Researcher: The binder covers a mostly helical surface, with short connecting loops, on a putative helix-turn-helix transcription regulator from Desulfovibrio ferrophilus.

The target sequence, possibly one domain of the protein, is: MEKIIVNLCESLHLQKPNRQARLKAWMVTYGLESRELARAAGVSPQMMSMIISGRRAPRERIERLVQAGVPRELLPDPREGKRSSSSSIA

The starting nanobody is: QVQLVESGGGLVQAGGSLRLSCAASGFAILFNSMYWYRQAPGKEREWVAAISNKGTSTRYADSVKGRFTISRDNAKNTVYLQMNSLKPEDTAVYYCNVKIMRSLSYAENYWGQGTQVTVSA

How does it sit on that surface?

Modeller: Numbering runs sequentially along each chain, with no antibody scheme. CDR1 lies across the target's Leu32, Leu37, Ala40 and Ala68, CDR2 meets Tyr30, Gly31 and Glu36, and CDR3 runs alongside Arg72 and Glu73. All structures and binding effects here are model predictions, not experimental findings.

Researcher: What does S103Y do in CDR3?

Modeller: Predicted binding is stronger. The binder's Ser103 only grazes the target's Pro71 and Glu73, whereas tyrosine rests against Arg72 and Glu73. Its ring probably offers a broad face to the nonpolar stems of those charged side chains. This mutant becomes the best design so far.

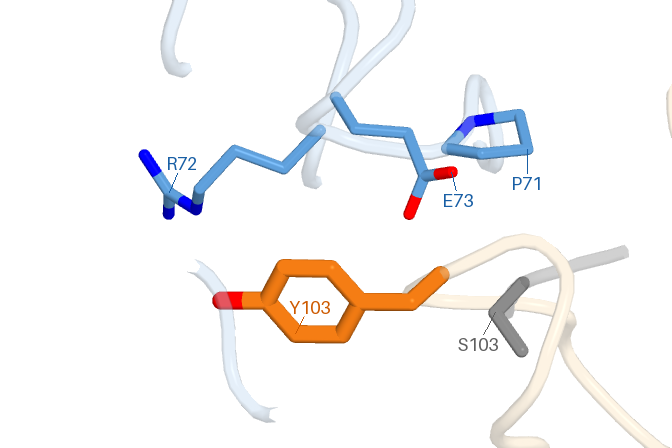
S103Y beside the target's Pro71, Arg72 and Glu73, with the old side chain gray, the new one orange and target residues blue. The close-ups each come from a single predicted structure, whose polar contacts are dashed; some don't hold up in repeat predictions, and the text doesn't count them.

Researcher: What about K54N in CDR2?

Modeller: Computed binding goes down sharply. Lys54 forms a salt bridge with the target's Glu36 and a hydrogen bond to the Gly31 backbone. Asparagine instead touches Tyr30 and bonds to its backbone. Being short and neutral, it cannot replace the charge pair, which likely explains the loss. Lysine stays.

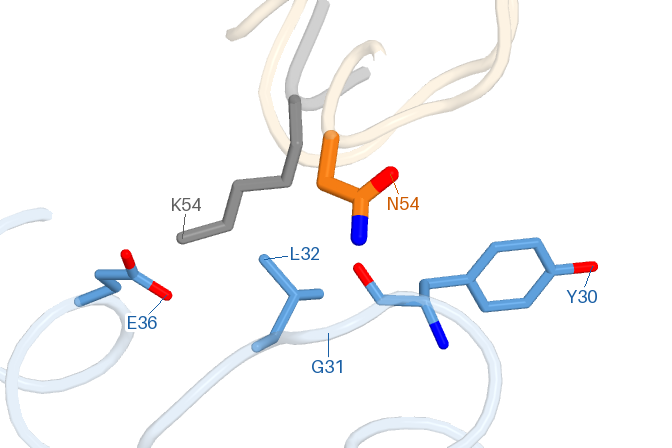
K54N with the target's Tyr30, Gly31, Leu32 and Glu36.

Researcher: And S105V in CDR3?

Modeller: It ranks worse, so serine stays. Ser105 has no persistent contact with the target, and valine only brushes Glu73. The contacts don't explain the drop.

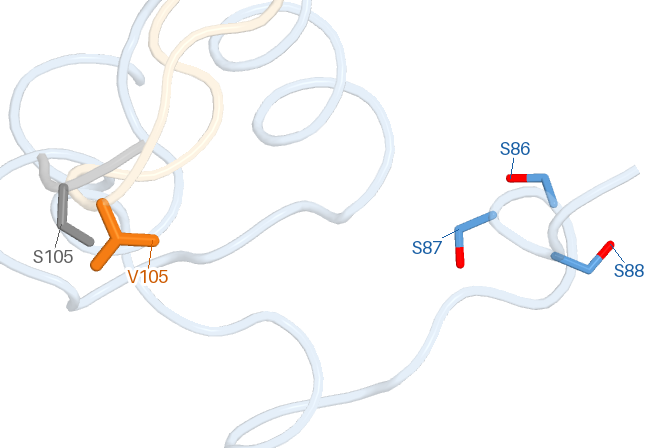
S105V with the target's Ser86, Ser87 and Ser88.

Researcher: How does F31W fare in CDR1?

Modeller: Predicted binding is much weaker. Phe31 nestles among the target's Leu32, Leu37, Ala40, Ala68, Gly69 and Val70, a hydrophobic pocket. With tryptophan, the binder cannot be placed reliably. The larger ring may not fit, and phenylalanine is kept.

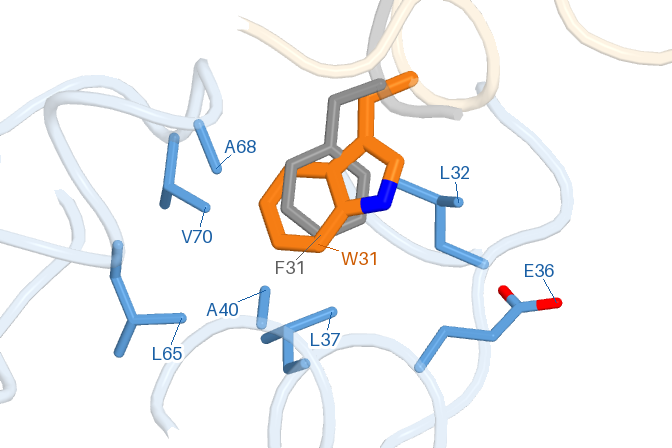
F31W among the target's Leu32, Leu37, Ala40, Ala68 and Val70.

Researcher: What happens with A28Y in the same loop?

Modeller: The mutant ranks about the same. Ala28 touches the target's Ala68, and their backbones share a hydrogen bond. Tyrosine preserves both and also reaches Ala40. There is apparently room for a ring, but this added contact brings no clear benefit, so it isn't adopted.

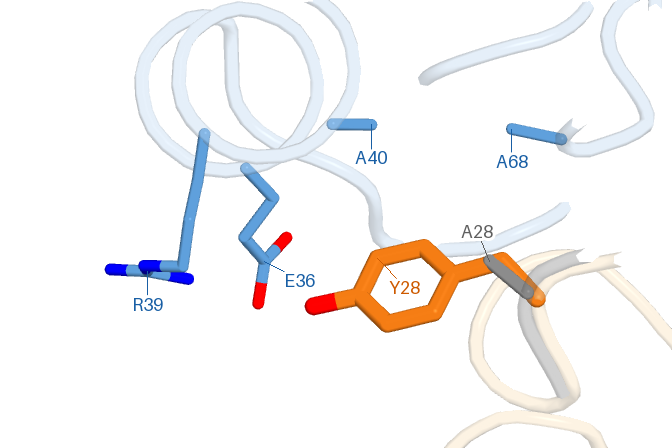
A28Y near the target's Glu36, Arg39, Ala40 and Ala68.

Researcher: Does Y106F in CDR3 change anything?

Modeller: Computed binding is essentially unchanged. Neither ring holds a lasting contact with the target, so the hydroxyl seems to have no job at the interface. The design keeps tyrosine.

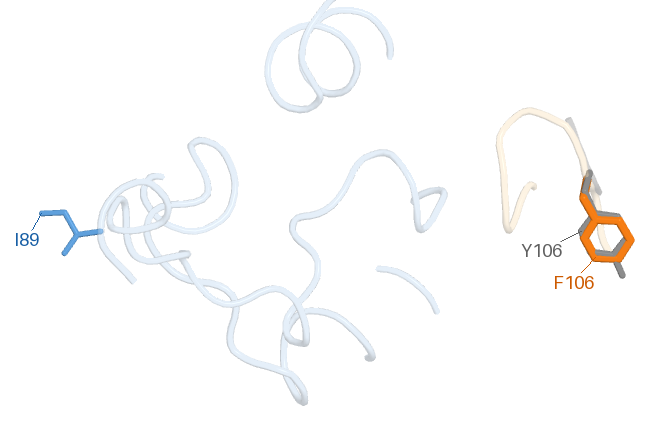
Y106F with the target's Ile89.

Researcher: What comes of G26L in CDR1?

Modeller: It ranks far worse and is set aside. Gly26 lightly touches the target's Gln67, and leucine makes no stable contact. The binder's Phe27 now meets Ala40, but Ala28 loses its contact and backbone bond with Ala68, and Leu30 leaves the target's Leu32. This suggests that CDR1 has slipped out of position.

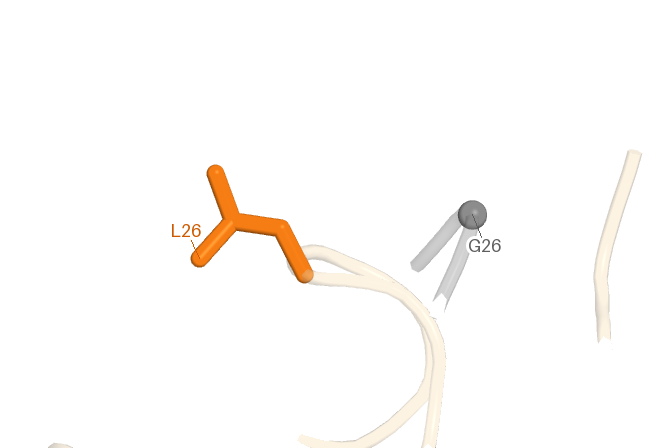
G26L, with the old binder laid onto the new pose and no target residue close enough to draw.

Researcher: How about F31I?

Modeller: Computed binding goes down. Isoleucine still meets the target's Leu32, Leu37, Ala68 and Gly69 and picks up Trp26, but it loses Ala40 and Val70. Although hydrophobic, its branched chain probably fills the pocket less well than the flat ring. Phe31 remains.

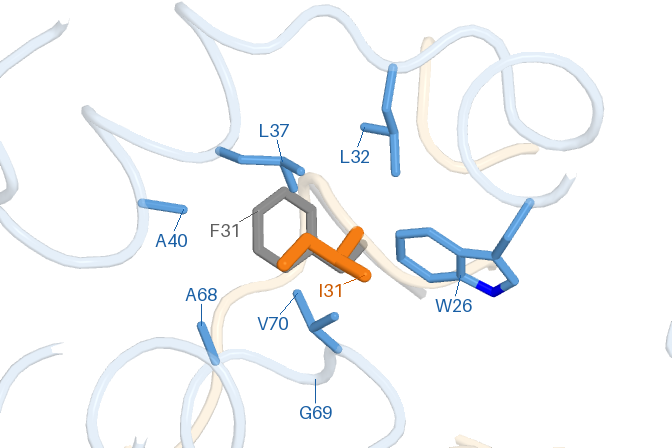
F31I among the target's Trp26, Leu32, Leu37, Ala40, Ala68, Gly69 and Val70.

Researcher: What does N53P do in CDR2?

Modeller: Predicted binding is weaker, and proline is dropped. Asn53 lies against the target's Tyr30 and hydrogen-bonds to its backbone. Proline keeps the contact without the bond, while the binder's Phe31 gains Trp26. It may offer too little in exchange for that bond, or its rigid ring may constrain the loop.

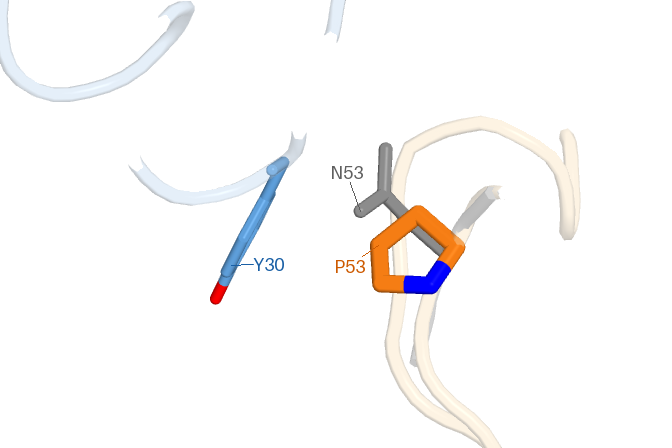
N53P beside the target's Tyr30, with the old binder laid onto the new pose.

Researcher: And L104S in CDR3?

Modeller: This mutant ranks worse. Leu104 leans on the target's Pro71, Glu73 and Leu74, with its backbone bonded to Glu73. Serine keeps that bond and adds another to Glu73, and Phe31 again gains Trp26, but leucine's packing disappears. The nonpolar contact appears to be worth more, so leucine stays.

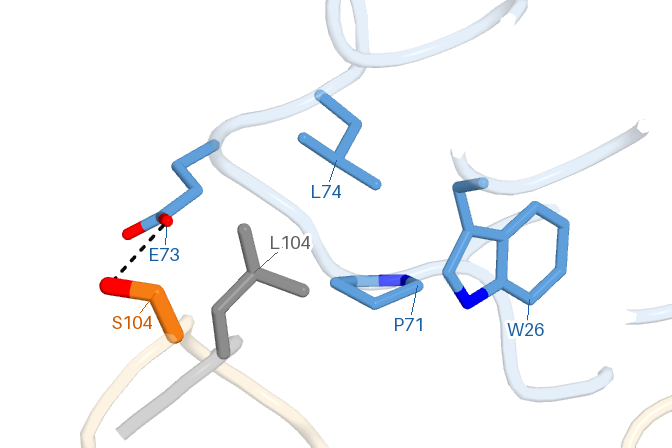
L104S with the target's Trp26, Pro71, Glu73 and Leu74.

Researcher: What is the result of L30N in CDR1?

Modeller: Computed binding falls steeply. Leu30 sits against the target's Leu32 and Glu36, and with asparagine the complex has no dependable arrangement. A polar amide is probably a poor partner for Leu32 at the edge of the pocket. The replacement isn't kept.

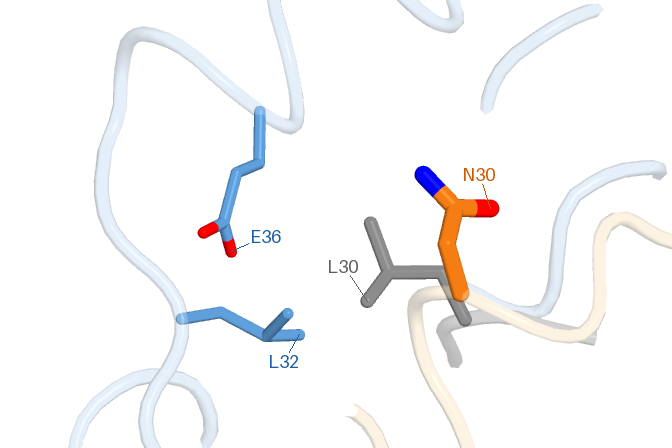
L30N next to the target's Leu32 and Glu36.

Researcher: How does A28W compare?

Modeller: It ranks better. Tryptophan retains alanine's contact and backbone bond with the target's Ala68 and extends over Ala40 and Arg39. Tyrosine also reached Ala40, so the difference may lie with Arg39, whose flat, charged end suits an indole ring. Tyr103 loses touch with Glu73, but the best design so far now carries both S103Y and A28W.

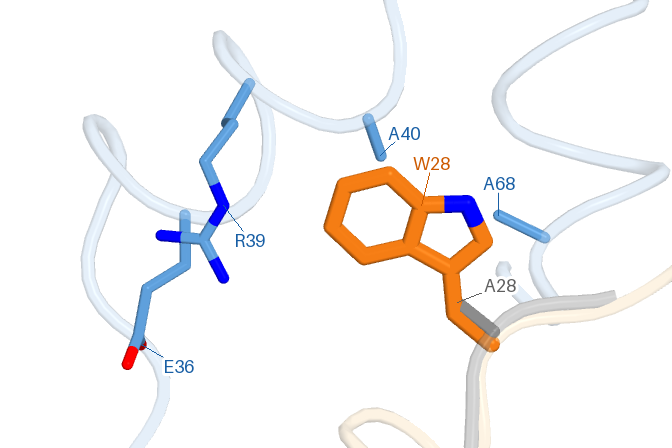
A28W near the target's Glu36, Arg39, Ala40 and Ala68.

Researcher: What about F31R?

Modeller: Predicted binding is far weaker, so Phe31 is retained. Its contacts in the hydrophobic pocket give way to a complex with no trustworthy geometry. Burying arginine's charge among the target's Leu32, Leu37 and Val70 would plausibly be costly.

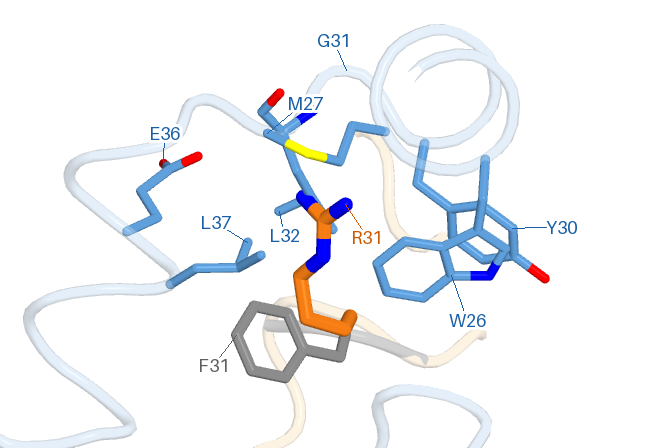
F31R laid onto the earlier design's pose, near the target's Trp26, Tyr30, Leu32 and Leu37.

Researcher: How does N53I fare?

Modeller: Computed binding goes up. Isoleucine gives up asparagine's bond to the target's Tyr30 backbone, but nestles against Trp26, Tyr30 and Leu32. The binder's Phe31 gains Trp26 and Lys54 settles against Gly31 and Leu32, although Leu104 loses Leu74. Proline lost the same bond while touching only Tyr30, so wider hydrophobic coverage is the likely advantage. N53I joins the best design so far.

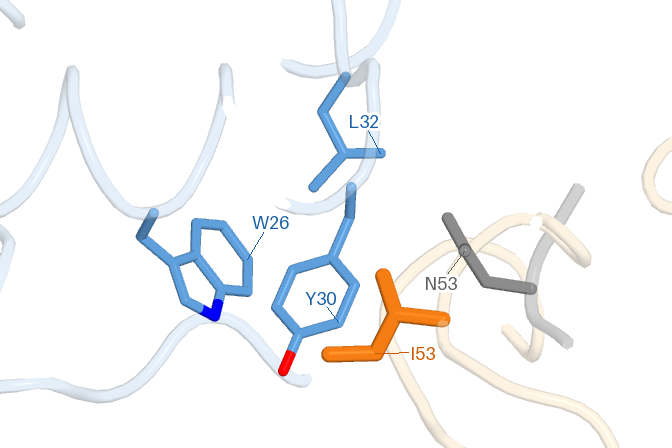
N53I against the target's Trp26, Tyr30 and Leu32.

Researcher: What happens with L104N?

Modeller: The mutant ranks much worse and is discarded. Leu104 now rests on the target's Pro71 and Glu73, with its backbone bond to Glu73 intact. Asparagine leaves the binder's placement uncertain. As with serine, a polar side chain seems a poor substitute for leucine's nonpolar surface.

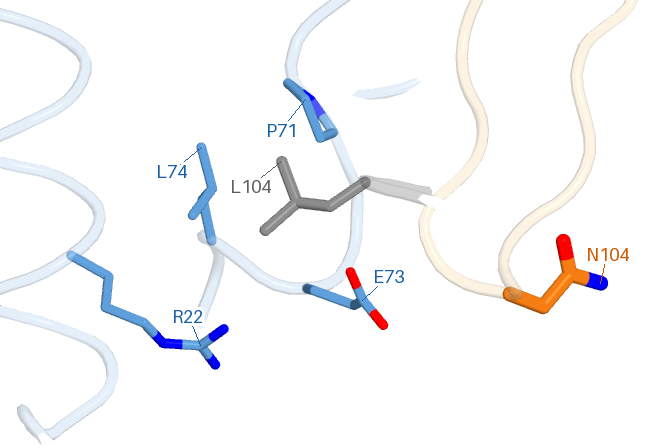
L104N laid onto the earlier design's pose, with the target's Arg22, Pro71, Glu73 and Leu74.

Researcher: And L30V?

Modeller: Predicted binding is a great deal weaker. Valine only skims the target's Leu32 and Glu36, where leucine sits firmly. Taken with asparagine, this suggests that the position needs reach as well as hydrophobicity. Leu30 stays.

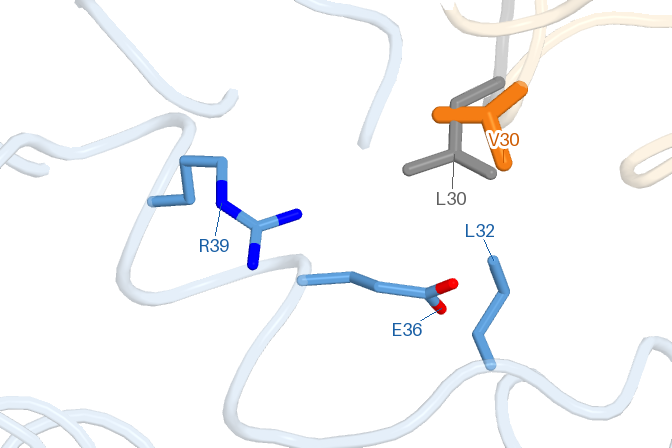
L30V near the target's Leu32, Glu36 and Arg39.

Researcher: What does G26R do?

Modeller: Computed binding holds about level, and glycine is kept. In this design Gly26 makes a backbone hydrogen bond to the target's Gln67, and arginine makes the same bond without adding contacts. Since a long side chain is tolerated, bulk alone is unlikely to explain leucine's result, though that mutant came from an earlier design.

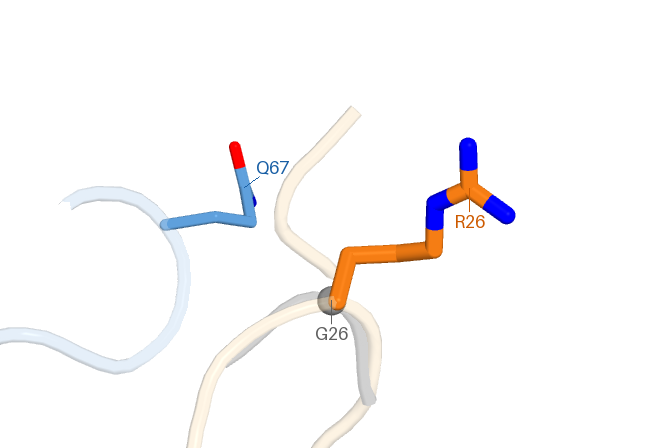
G26R beside the target's Gln67.

Researcher: How about F31V?

Modeller: It ranks far worse. Valine keeps the target's Leu32, Ala68, Gly69 and Val70 but loses Trp26, Leu37 and Ala40. The binder's Trp28 also leaves Arg39, while Leu104 regains Leu74. Smaller still than isoleucine, valine probably leaves more of the pocket empty. Phenylalanine remains.

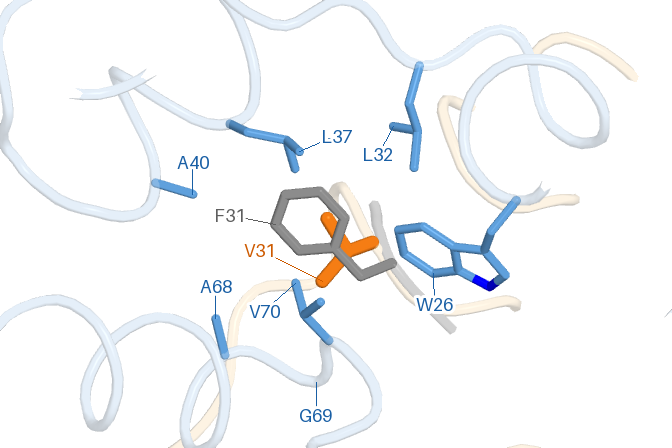
F31V among the target's Trp26, Leu32, Leu37, Ala40, Ala68, Gly69 and Val70.

Researcher: What comes of N32G in CDR1?

Modeller: Computed binding drops heavily, so asparagine stays. The binder's Asn32 hydrogen-bonds to the target's Ala68 backbone, and the glycine mutant has no reliably defined position on the target. Glycine removes the bonding side chain and may loosen the loop next to Phe31, and either could be responsible.

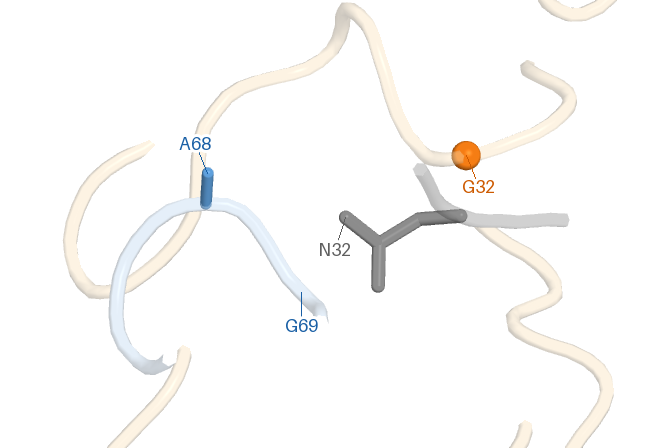
N32G beside the target's Ala68 and Gly69.

Researcher: Which design is best overall?

Modeller: The one combining S103Y, A28W and N53I. It ranks far better than the starting nanobody, and its interface is predicted with confidence.

Its sequence is: QVQLVESGGGLVQAGGSLRLSCAASGFWILFNSMYWYRQAPGKEREWVAAISIKGTSTRYADSVKGRFTISRDNAKNTVYLQMNSLKPEDTAVYYCNVKIMRYLSYAENYWGQGTQVTVSA

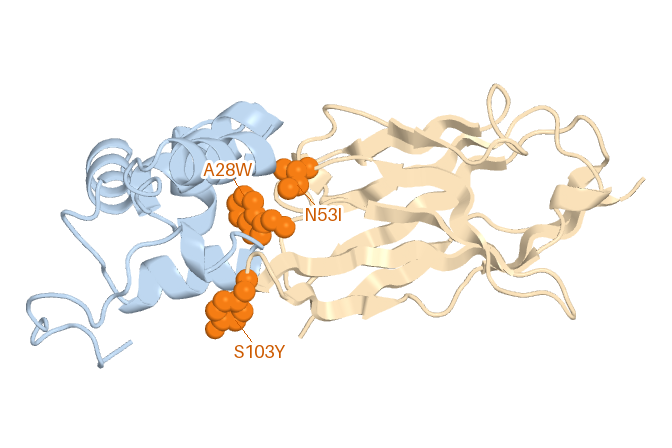
The whole final complex, with the target pale blue, the binder pale orange and side chains that differ from the start as orange spheres.

Researcher: So what does this target want from a binder?

Modeller: The predictions favor a closely fitted hydrophobic core. Phe31 fills the pocket lined by the target's Leu32, Leu37, Ala40 and Val70, with Leu30 at its rim and Ile53 against Trp26, Tyr30 and Leu32. At the edges they favor broad rings, Trp28 over Arg39 and Ala40 and Tyr103 along Arg72 and Glu73, with nonpolar Leu104 on Pro71.

Specific polar links surround that core. Lys54 supplies a long, positive partner for the target's Glu36, and Asn32 and the Trp28 backbone hold Ala68. Arg102, never varied here, bonds to the backbones of Val66, Gln67 and Arg72.

The predictions argue against larger, smaller or charged residues at binder position 31, shorter or polar ones at 30, polar ones at 104, and a short, neutral one at 54. They also disfavor leucine at 26, glycine at 32, proline at 53 and valine at 105.